# A minibinder for serine acetyltransferase, substitution by substitution

Let's begin with the surface our binder covers on serine acetyltransferase from Pseudomonadota. One part is helical and rich in arginine. From there the site stretches across loops that offer exposed backbone and a mix of polar and nonpolar side chains.

Here is the target: MQRKPLKHYWHVEVLGGLDKPFSWLRLWRRVRRSRESHFLFWFRLADHLSRTGSRTLMSFAKGINNGLISRHGTEIMLGAQIDEGLAVGHGMGIVITRNVRIGKHFQIRQNTTIGIDGKGDAPIIIGDNVDIGANSCIIGTGIEIGDNVVIGAMSFVNKSIPADHTYITEKKSFVKPRHSAVQG

And here is the 70-residue starting binder: MIEYEIILSDPNSSKAHAVDNKARRKLKFLLADLDDGDITEEELKEEFYRFGERKQKESGIKIKLIEIDN

The two are predicted to dock like this:
Amino acid sequence: MQRKPLKHYWHVEVLGGLDKPFSWLRLWRRVRRSRESHFLFWFRLADHLSRTGSRTLMSFAKGINNGLISRHGTEIMLGAQIDEGLAVGHGMGIVITRNVRIGKHFQIRQNTTIGIDGKGDAPIIIGDNVDIGANSCIIGTGIEIGDNVVIGAMSFVNKSIPADHTYITEKKSFVKPRHSAVQG
Amino acid sequence: MIEYEIILSDPNSSKAHAVDNKARRKLKFLLADLDDGDITEEELKEEFYRFGERKQKESGIKIKLIEIDN
């Protein structure tokens, strides 16, 4: 993955892309008004600082990231390689391991974990335009999720998924009256 | 409150998810620009239409924006 300048990530993820010129005023306004933008702004800054090789800047990056966990309930471990266009939505309850490489325009929803199972060191690899539904888990070693994959809500994924597929978990439910024990 | 729905001409195409994802992201940011006062609703519709034409040229999938009346 080719790293881009910090400003590029902010332009894409907070300001909506390169169709309009970058503006510090628009950026600050958006960061103040949107929880997702606030998270993405600070996460990308922390990520940037963590890759400088400076121990001092790494300490600042860790402090920022810890603050994001406290404020947003969103943990993306420093070291995770996530390309441009990250979207975290509501964000609470997200945990992403550092042992991951994720492509462009990744969408992840609340209460979702991407984690390793401890069976090896191979990273989880996720392609471009992947959308993971809420309350899901991707847990494993060396799992590869192809481009344009959609993972439905409430999914447990421990295997690779080829590009252009939807991961569907069949669920059964039924409706039952609440008053079956009391008549009348 | 102004709500919109995105409709694709070929929702079962192998390209449909990527097109839908990009369209929803574009709309999200246009709505944010509208809320910030940077564009008007008419400008939002025009920008989304132009975006849709570019994606139709790239993918063959027509993108339509429908305003939902509350």
């Amino acid at each position: 993955m080719q790293r881009k300048p910090l400003k590029h990530y902010w332009h894409v993820e907070v300001l909506g892309g390169l169709d309009k010129p970058f503006s510090w005023l628009r950026l600050w306004r958006r960061v103040r008004r949107s929880r997702e933008s606030h998270f993405l702004f600070w996460f990308r800054l922390a990520d940037h600082l963590s890759r400088t090789g400076s121990r001092t800047l790494m300490s600042f990056a860790k402090g920022i990231n810890n603050g994001l966990i406290s404020r947003h309930g969103t943990e993306i471990m420093l070291g995770a390689q996530i390309d441009e266009g990250l979207a975290v939505g509501h964000g609470m309850g997200i945990v992403i391991t550092r042992n991951v490489r994720i492509g462009k325009h990744f969408q992840i929803r609340q209460n979702t974990t991407i984690g390793i199972d401890g069976k090896g060191d191979a990273p989880i690899i996720i392609g471009d335009n992947v959308d993971i539904g809420a309350n899901s888990c991707i847990i494993g070693t060396g799992i590869e999720i192809g481009d344009n994959v959609v993972i439905g809500a409430m999914s447990f994924v421990n295997k690779s998924i080829p590009a252009d597929h939807t991961y569907i978990t069949e669920k059964k439910s039924f409706v039952k009256p609440r008053h079956s024990a009391v008549q009348g | 409150m102004i709500e919109y729905e995105i409709i694709l001409s070929d929702p079962n195409s192998s390209k449909a998810h990527a097109v839908d994802n990009k369209a929803r992201r574009k709309l999200k940011f246009l709505l944010a620009d509208l809320d910030d006062g940077d564009i008007t609703e008419e400008e939002l519709k025009e920008e989304f239409y132009r975006f849709g034409e570019r994606k139709q040229k790239e993918s063959g999938i027509k993108i339509k924006l429908i305003e939902i009346d509350n």

The binder lays its first helix along this surface, with further contacts from the following loop and second helix. Every structure and binding effect here is computed rather than measured, so any could be mistaken. We compare each design with the parent sequence, meaning the best one so far.

## K26H + A32T + D33S

Our first design, K26H + A32T + D33S, is predicted to be strongly deleterious. In the parent's first helix, Lys26 pairs with target Asp19, Ala32 rests against target Arg30, and Asp33 forms salt bridges to target Lys20, Arg26 and Arg30. The variant cannot be placed reliably on the target. Lost charge pairing is a plausible cause, though we cannot single out one substitution.

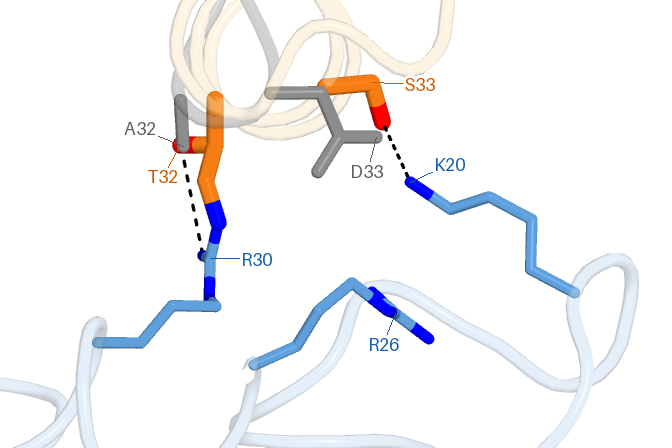
D33S and A32T, with old side chains in gray, new ones in orange, and target Lys20, Arg26 and Arg30 in blue. The close-ups each come from a single predicted structure, whose polar contacts are dashed; the text goes by what most predictions agree on, which may be fewer bonds.

## K22L

K22L is predicted to be strongly beneficial. Lys22, on the binder's first helix, only grazes target Asn129, whereas leucine settles against target His105. A nonpolar side chain probably suits that ring better than a flexible, charged one.

The neighbours adjust too. Binder Ser14 now meets target Asp164, and binder Ala18 meets target Asn129. Binder His17 trades its hydrogen bond to the target's Asn129 backbone for one to Asp131, and leaves target Asn148. We carry K22L forward.

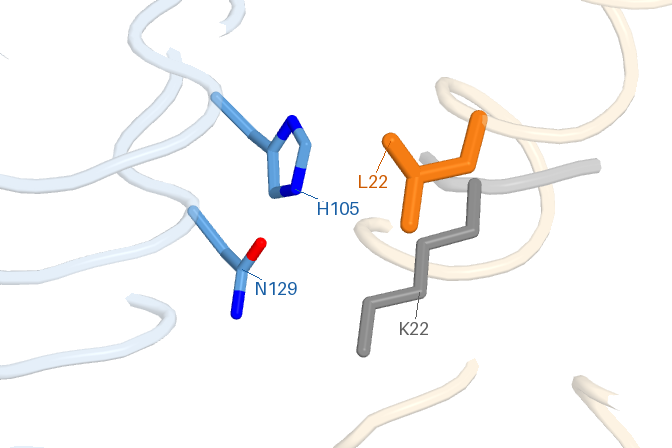
K22L beside target His105 and Asn129.

## R25M + D33N + D36G

For R25M + D33N + D36G, the predicted effect is strongly deleterious. Along the parent's first helix, Arg25 touches target Ala87, Asp33 holds its salt bridges, and Asp36 pairs with target Arg29, Arg30 and Arg33. The variant has no dependable binding arrangement. Stripping acids from opposite such a positive surface is a likely cause, but the methionine may contribute.

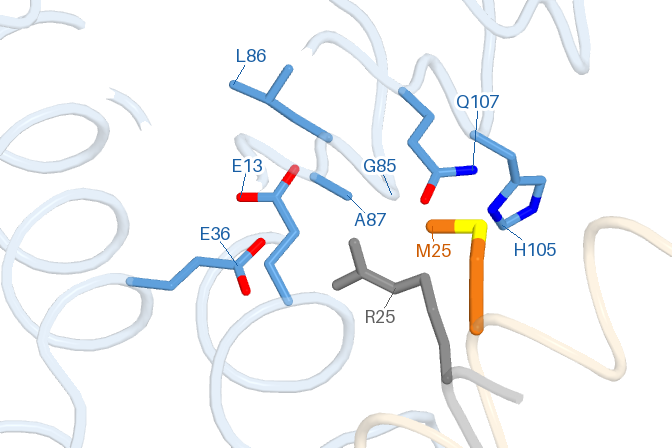
R25M with nearby target residues, including Glu36, Gly85, Leu86 and Ala87.

## K15R

K15R is predicted to be neutral. Early in the binder's first helix, lysine just brushes target Asn148, and arginine brushes target Asn148 and Asp164. The charge is unchanged and the contact stays marginal, which fits the outcome. The parent sequence stays.

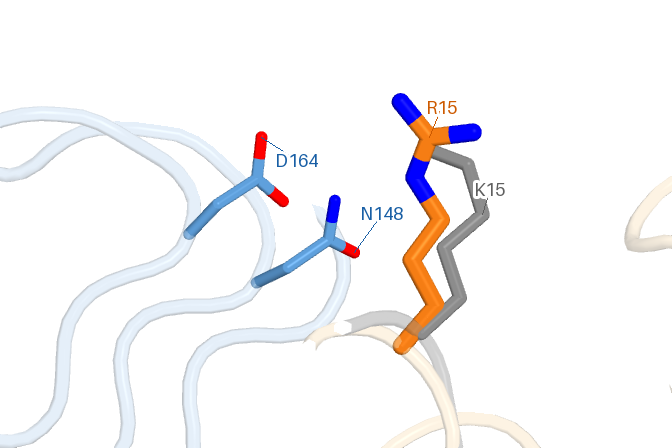
K15R near target Asn148 and Asp164.

## H17L + A18L + K26H

Together, H17L + A18L + K26H are predicted to be strongly deleterious. In the parent's first helix, His17 hydrogen-bonds to target Asp131 and lies against it and Val150. Leu17 instead touches target Asn148 and makes a backbone hydrogen bond to target Asn129, while binder Leu18 keeps alanine's contact with that asparagine. Binder His26 still touches target Asp19, but lacks lysine's salt bridge and its hydrogen bond to the target's Gly16 backbone.

Elsewhere, binder Asn21 switches from target Asp131 to Asn129, and packing against target Ala87 and Lys20 is lost. The missing polar anchors may explain the decline, but we cannot divide the blame.

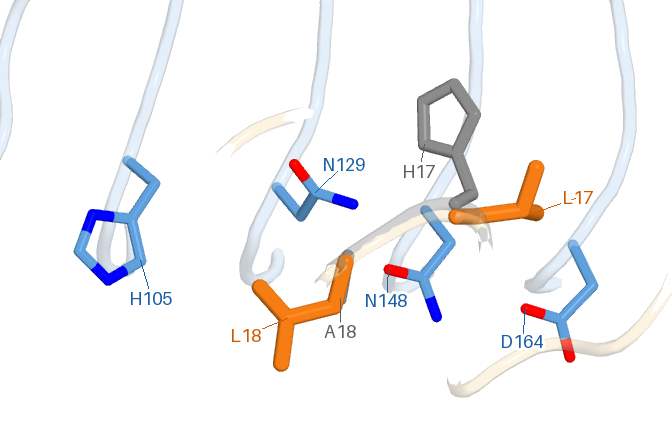
H17L and A18L near target His105, Asn129, Asn148 and Asp164, with the old binder laid onto the new pose.

## R50A

The prediction for R50A is neutral. Neither side chain at this position on the binder's second helix makes lasting contact with the target, so there seems little to lose. We keep the parent.

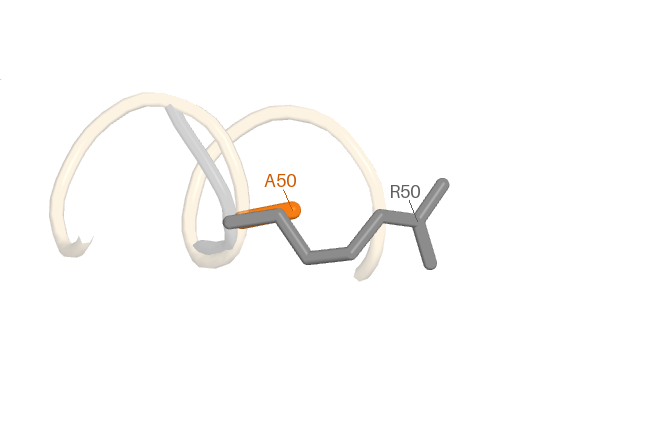
R50A, with no target residue close enough to draw.

## K64E

K64E is also predicted to be neutral. It reverses a charge on the binder's second strand, but neither lysine nor glutamate engages the target consistently. We leave it behind.

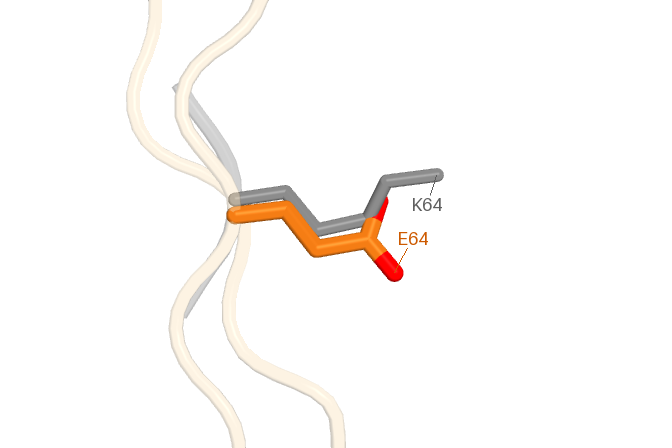
K64E, with no target residue within drawing range.

## D33Q

D33Q is predicted to be deleterious. Here we change this first-helix position alone. Glutamine still leans on target Arg30, but without a charge it cannot keep aspartate's salt bridges to target Lys20, Arg26 and Arg30. Farther off, binder His17 and Asn21 lose their hydrogen bonds to target Asp131. New contacts with target Arg33 and Asp19 apparently do not compensate, suggesting that the negative charge matters.

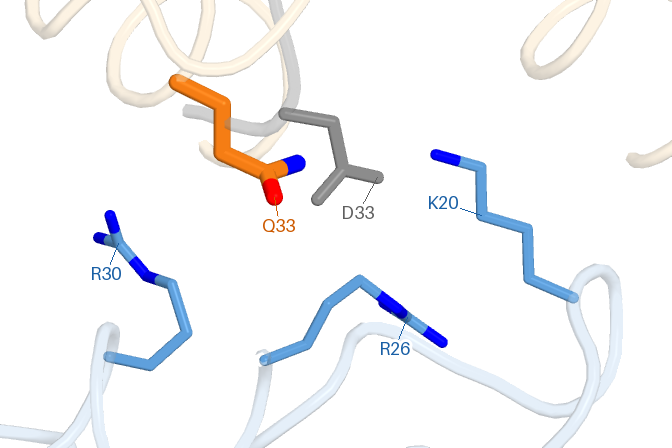
D33Q facing target Lys20, Arg26 and Arg30.

## D38E

We get a neutral prediction for D38E. In the loop after the binder's first helix, glutamate keeps the salt bridge to target Arg29 and adds contact with target Arg26. Binder Arg25 gains contact with target His105, while binder Asp36 loses its salt bridge to target Arg29. Either acid seems to serve, and the parent keeps aspartate.

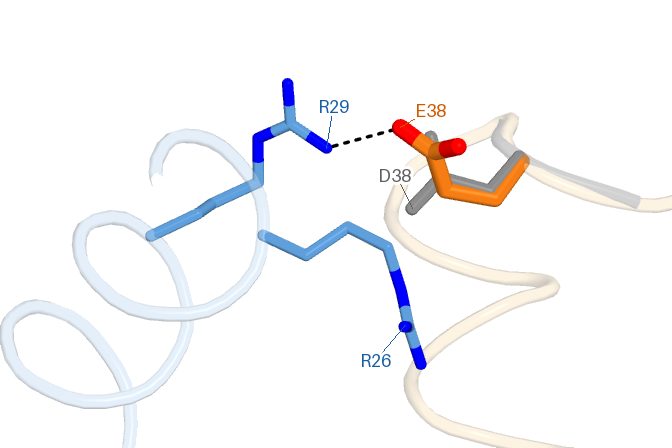
D38E beside target Arg26 and Arg29.

## A18Y

A18Y is predicted to be deleterious. Tyrosine meets target Asn129 from the first helix, just as alanine does. But binder Ser14 loses touch with target Asp164, and binder Lys26 loses its hydrogen bond to the target's Gly16 backbone. Perhaps the bulky ring shifts the helix without finding a new partner.

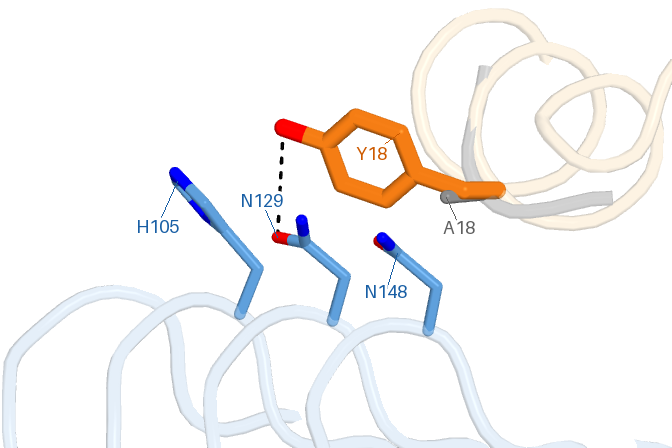
A18Y among target His105, Asn129 and Asn148.

## K26V + L30V + D33I

The design K26V + L30V + D33I is predicted to be strongly deleterious. No trustworthy placement on the target emerges. Binder Leu30 has no stable contact to lose, but Lys26 and Asp33 give up the charges behind their salt bridges. Valine and isoleucine are also beta-branched, which tends to disfavor helices, so both charge and helix stability may be involved.

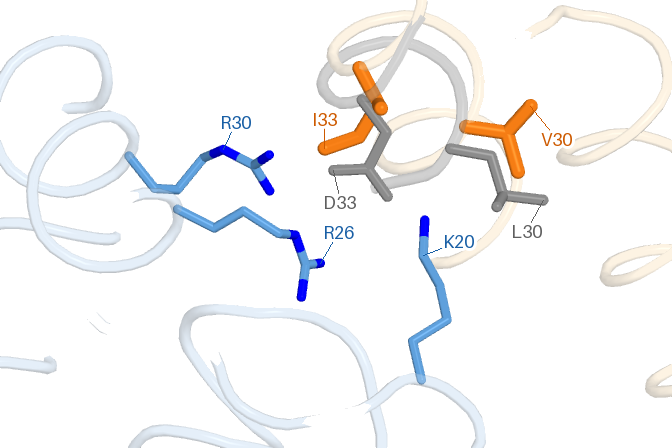
D33I and L30V near target Lys20, Arg26 and Arg30, with the variant laid onto the earlier design's pose.

## R25E

R25E comes out as deleterious in the prediction. Arginine reaches from the first helix to lie against target Ala87, while glutamate only skims target Ala87 and Gln107. Binder Asn21 gains a hydrogen bond to that glutamine, apparently not enough to compensate. Besides the lost packing, the new acid may be repelled by target Glu13 and Glu36 nearby.

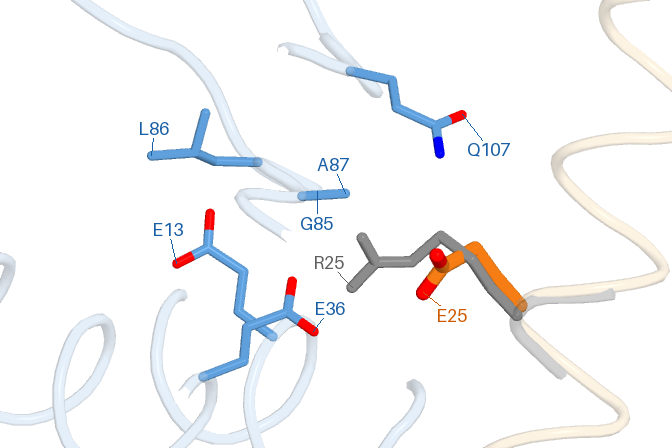
R25E with surrounding target residues, including Glu13, Glu36, Ala87 and Gln107.

## E47M

E47M is predicted to be beneficial. Glu47, on the binder's second helix, both touches target Lys20 and forms a salt bridge with it. Methionine keeps only the packing, and binder Arg25 gains a hydrogen bond to the target's Leu86 backbone.

Why might giving up a salt bridge help? Much of a lysine side chain is hydrocarbon, which may suit methionine, and binder Asp33 already offers a countercharge. E47M joins K22L in the parent sequence.

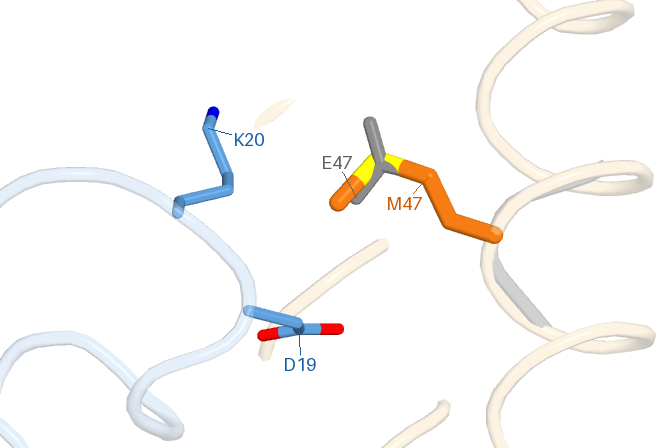
E47M beside target Asp19 and Lys20.

## S14P + K15R + A23L

The combination S14P + K15R + A23L is predicted to be beneficial. Binder Ser14 touches target Asp164, and proline extends that contact to target His165. Binder Arg15 lies against target Asn148 and Asp164, where the parent's lysine has no lasting contact. Binder position 23 has no steady partner on the target as either alanine or leucine.

Proline often fits well at the start of a helix and may steady this one. But recall that K15R alone is predicted to be neutral in an earlier parent, and nothing isolates the other substitutions. All three go forward together.

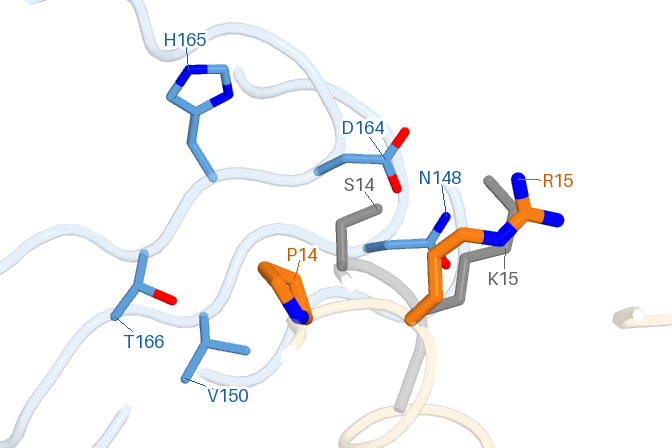
S14P and K15R near target Asn148, Asp164 and His165, with the old binder laid onto the new pose.

## N21F

N21F is predicted to be neutral. On the first helix, asparagine's hydrogen bond to target Asp131 gives way to a ring resting against target Ala87 and Gln107. Binder Lys28 also loses its salt bridge to target Glu36. Gains and losses may cancel, and we retain asparagine.

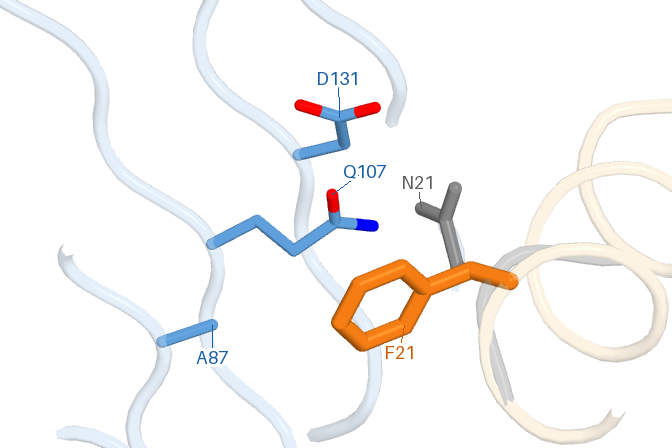
N21F among target Ala87, Gln107 and Asp131.

## M1G + R54Q + K64E

With M1G + R54Q + K64E, the predicted effect is neutral. Binder positions 1 and 64 make no persistent target contact before or after. Arg54, on the second helix, pairs with target Asp19 in the starting design but hardly reaches it in this parent, so glutamine probably gives up little. The parent stands.

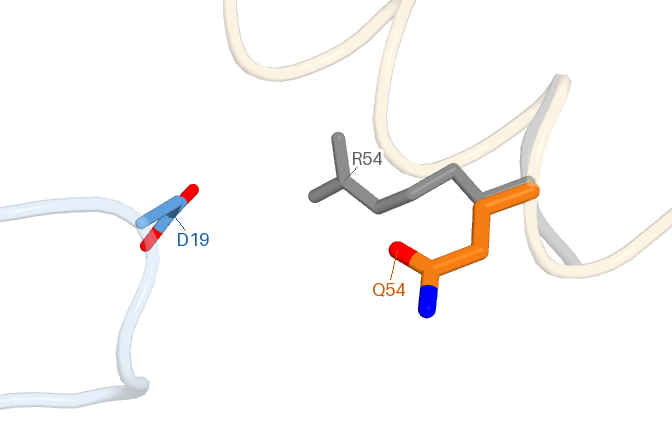
R54Q near target Asp19.

## I2L

I2L is predicted to be neutral and is not kept. Neither side chain holds a target contact from the binder's N-terminal loop. Binder Arg25 loses a salt bridge to target Glu36, a change the local contacts do not explain.

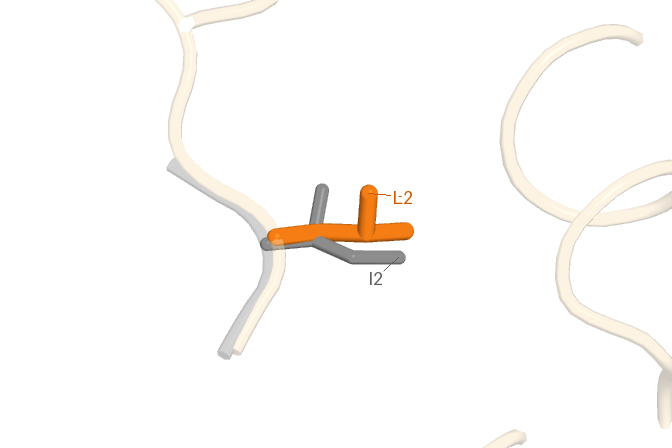
I2L, with no target residue near enough to show.

## K22L + E47M + S14P + K15R + A23L

Our best design carries these five substitutions, which together are predicted to be strongly beneficial relative to the start. Its interface is modelled with confidence.

Here is its sequence: MIEYEIILSDPNSPRAHAVDNLLRRKLKFLLADLDDGDITEEELKEMFYRFGERKQKESGIKIKLIEIDN

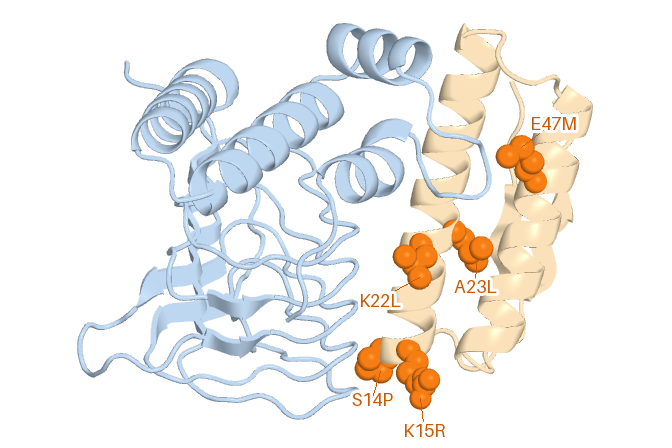
The whole final complex, with the target in pale blue, the binder in pale orange, and side chains that differ from the start as orange spheres.

So what does this target want? The predictions favor acids facing its arginine-rich helix, at binder positions 33, 36 and 38. The evidence is clearest for Asp33, since every design replacing it fares worse. Asp36 is changed only in combination, and position 38 accepts either acid.

Mid-helix, they favor keeping binder Arg25, which reaches target Glu36 and the Gly85 and Leu86 backbone, and probably Lys26, opposite target Asp19. Binder Lys28 also pairs with target Glu36, and binder Phe29 covers target Glu13 through Gly16, though neither position is varied.

They favor nonpolar side chains at binder position 22, against target His105, and at 47, against target Lys20. Near the start of the first helix, they favor Pro14 and Arg15, introduced together with Leu23, along with a small residue at 18 and probably His17 for its hydrogen bond to target Asp131. Binder position 21 takes asparagine or phenylalanine.

On these predictions, avoid neutralizing binder Asp33, putting an acid at 25 or placing a large ring at 18, and expect little from the peripheral substitutions tried at 1, 2, 50, 54 and 64.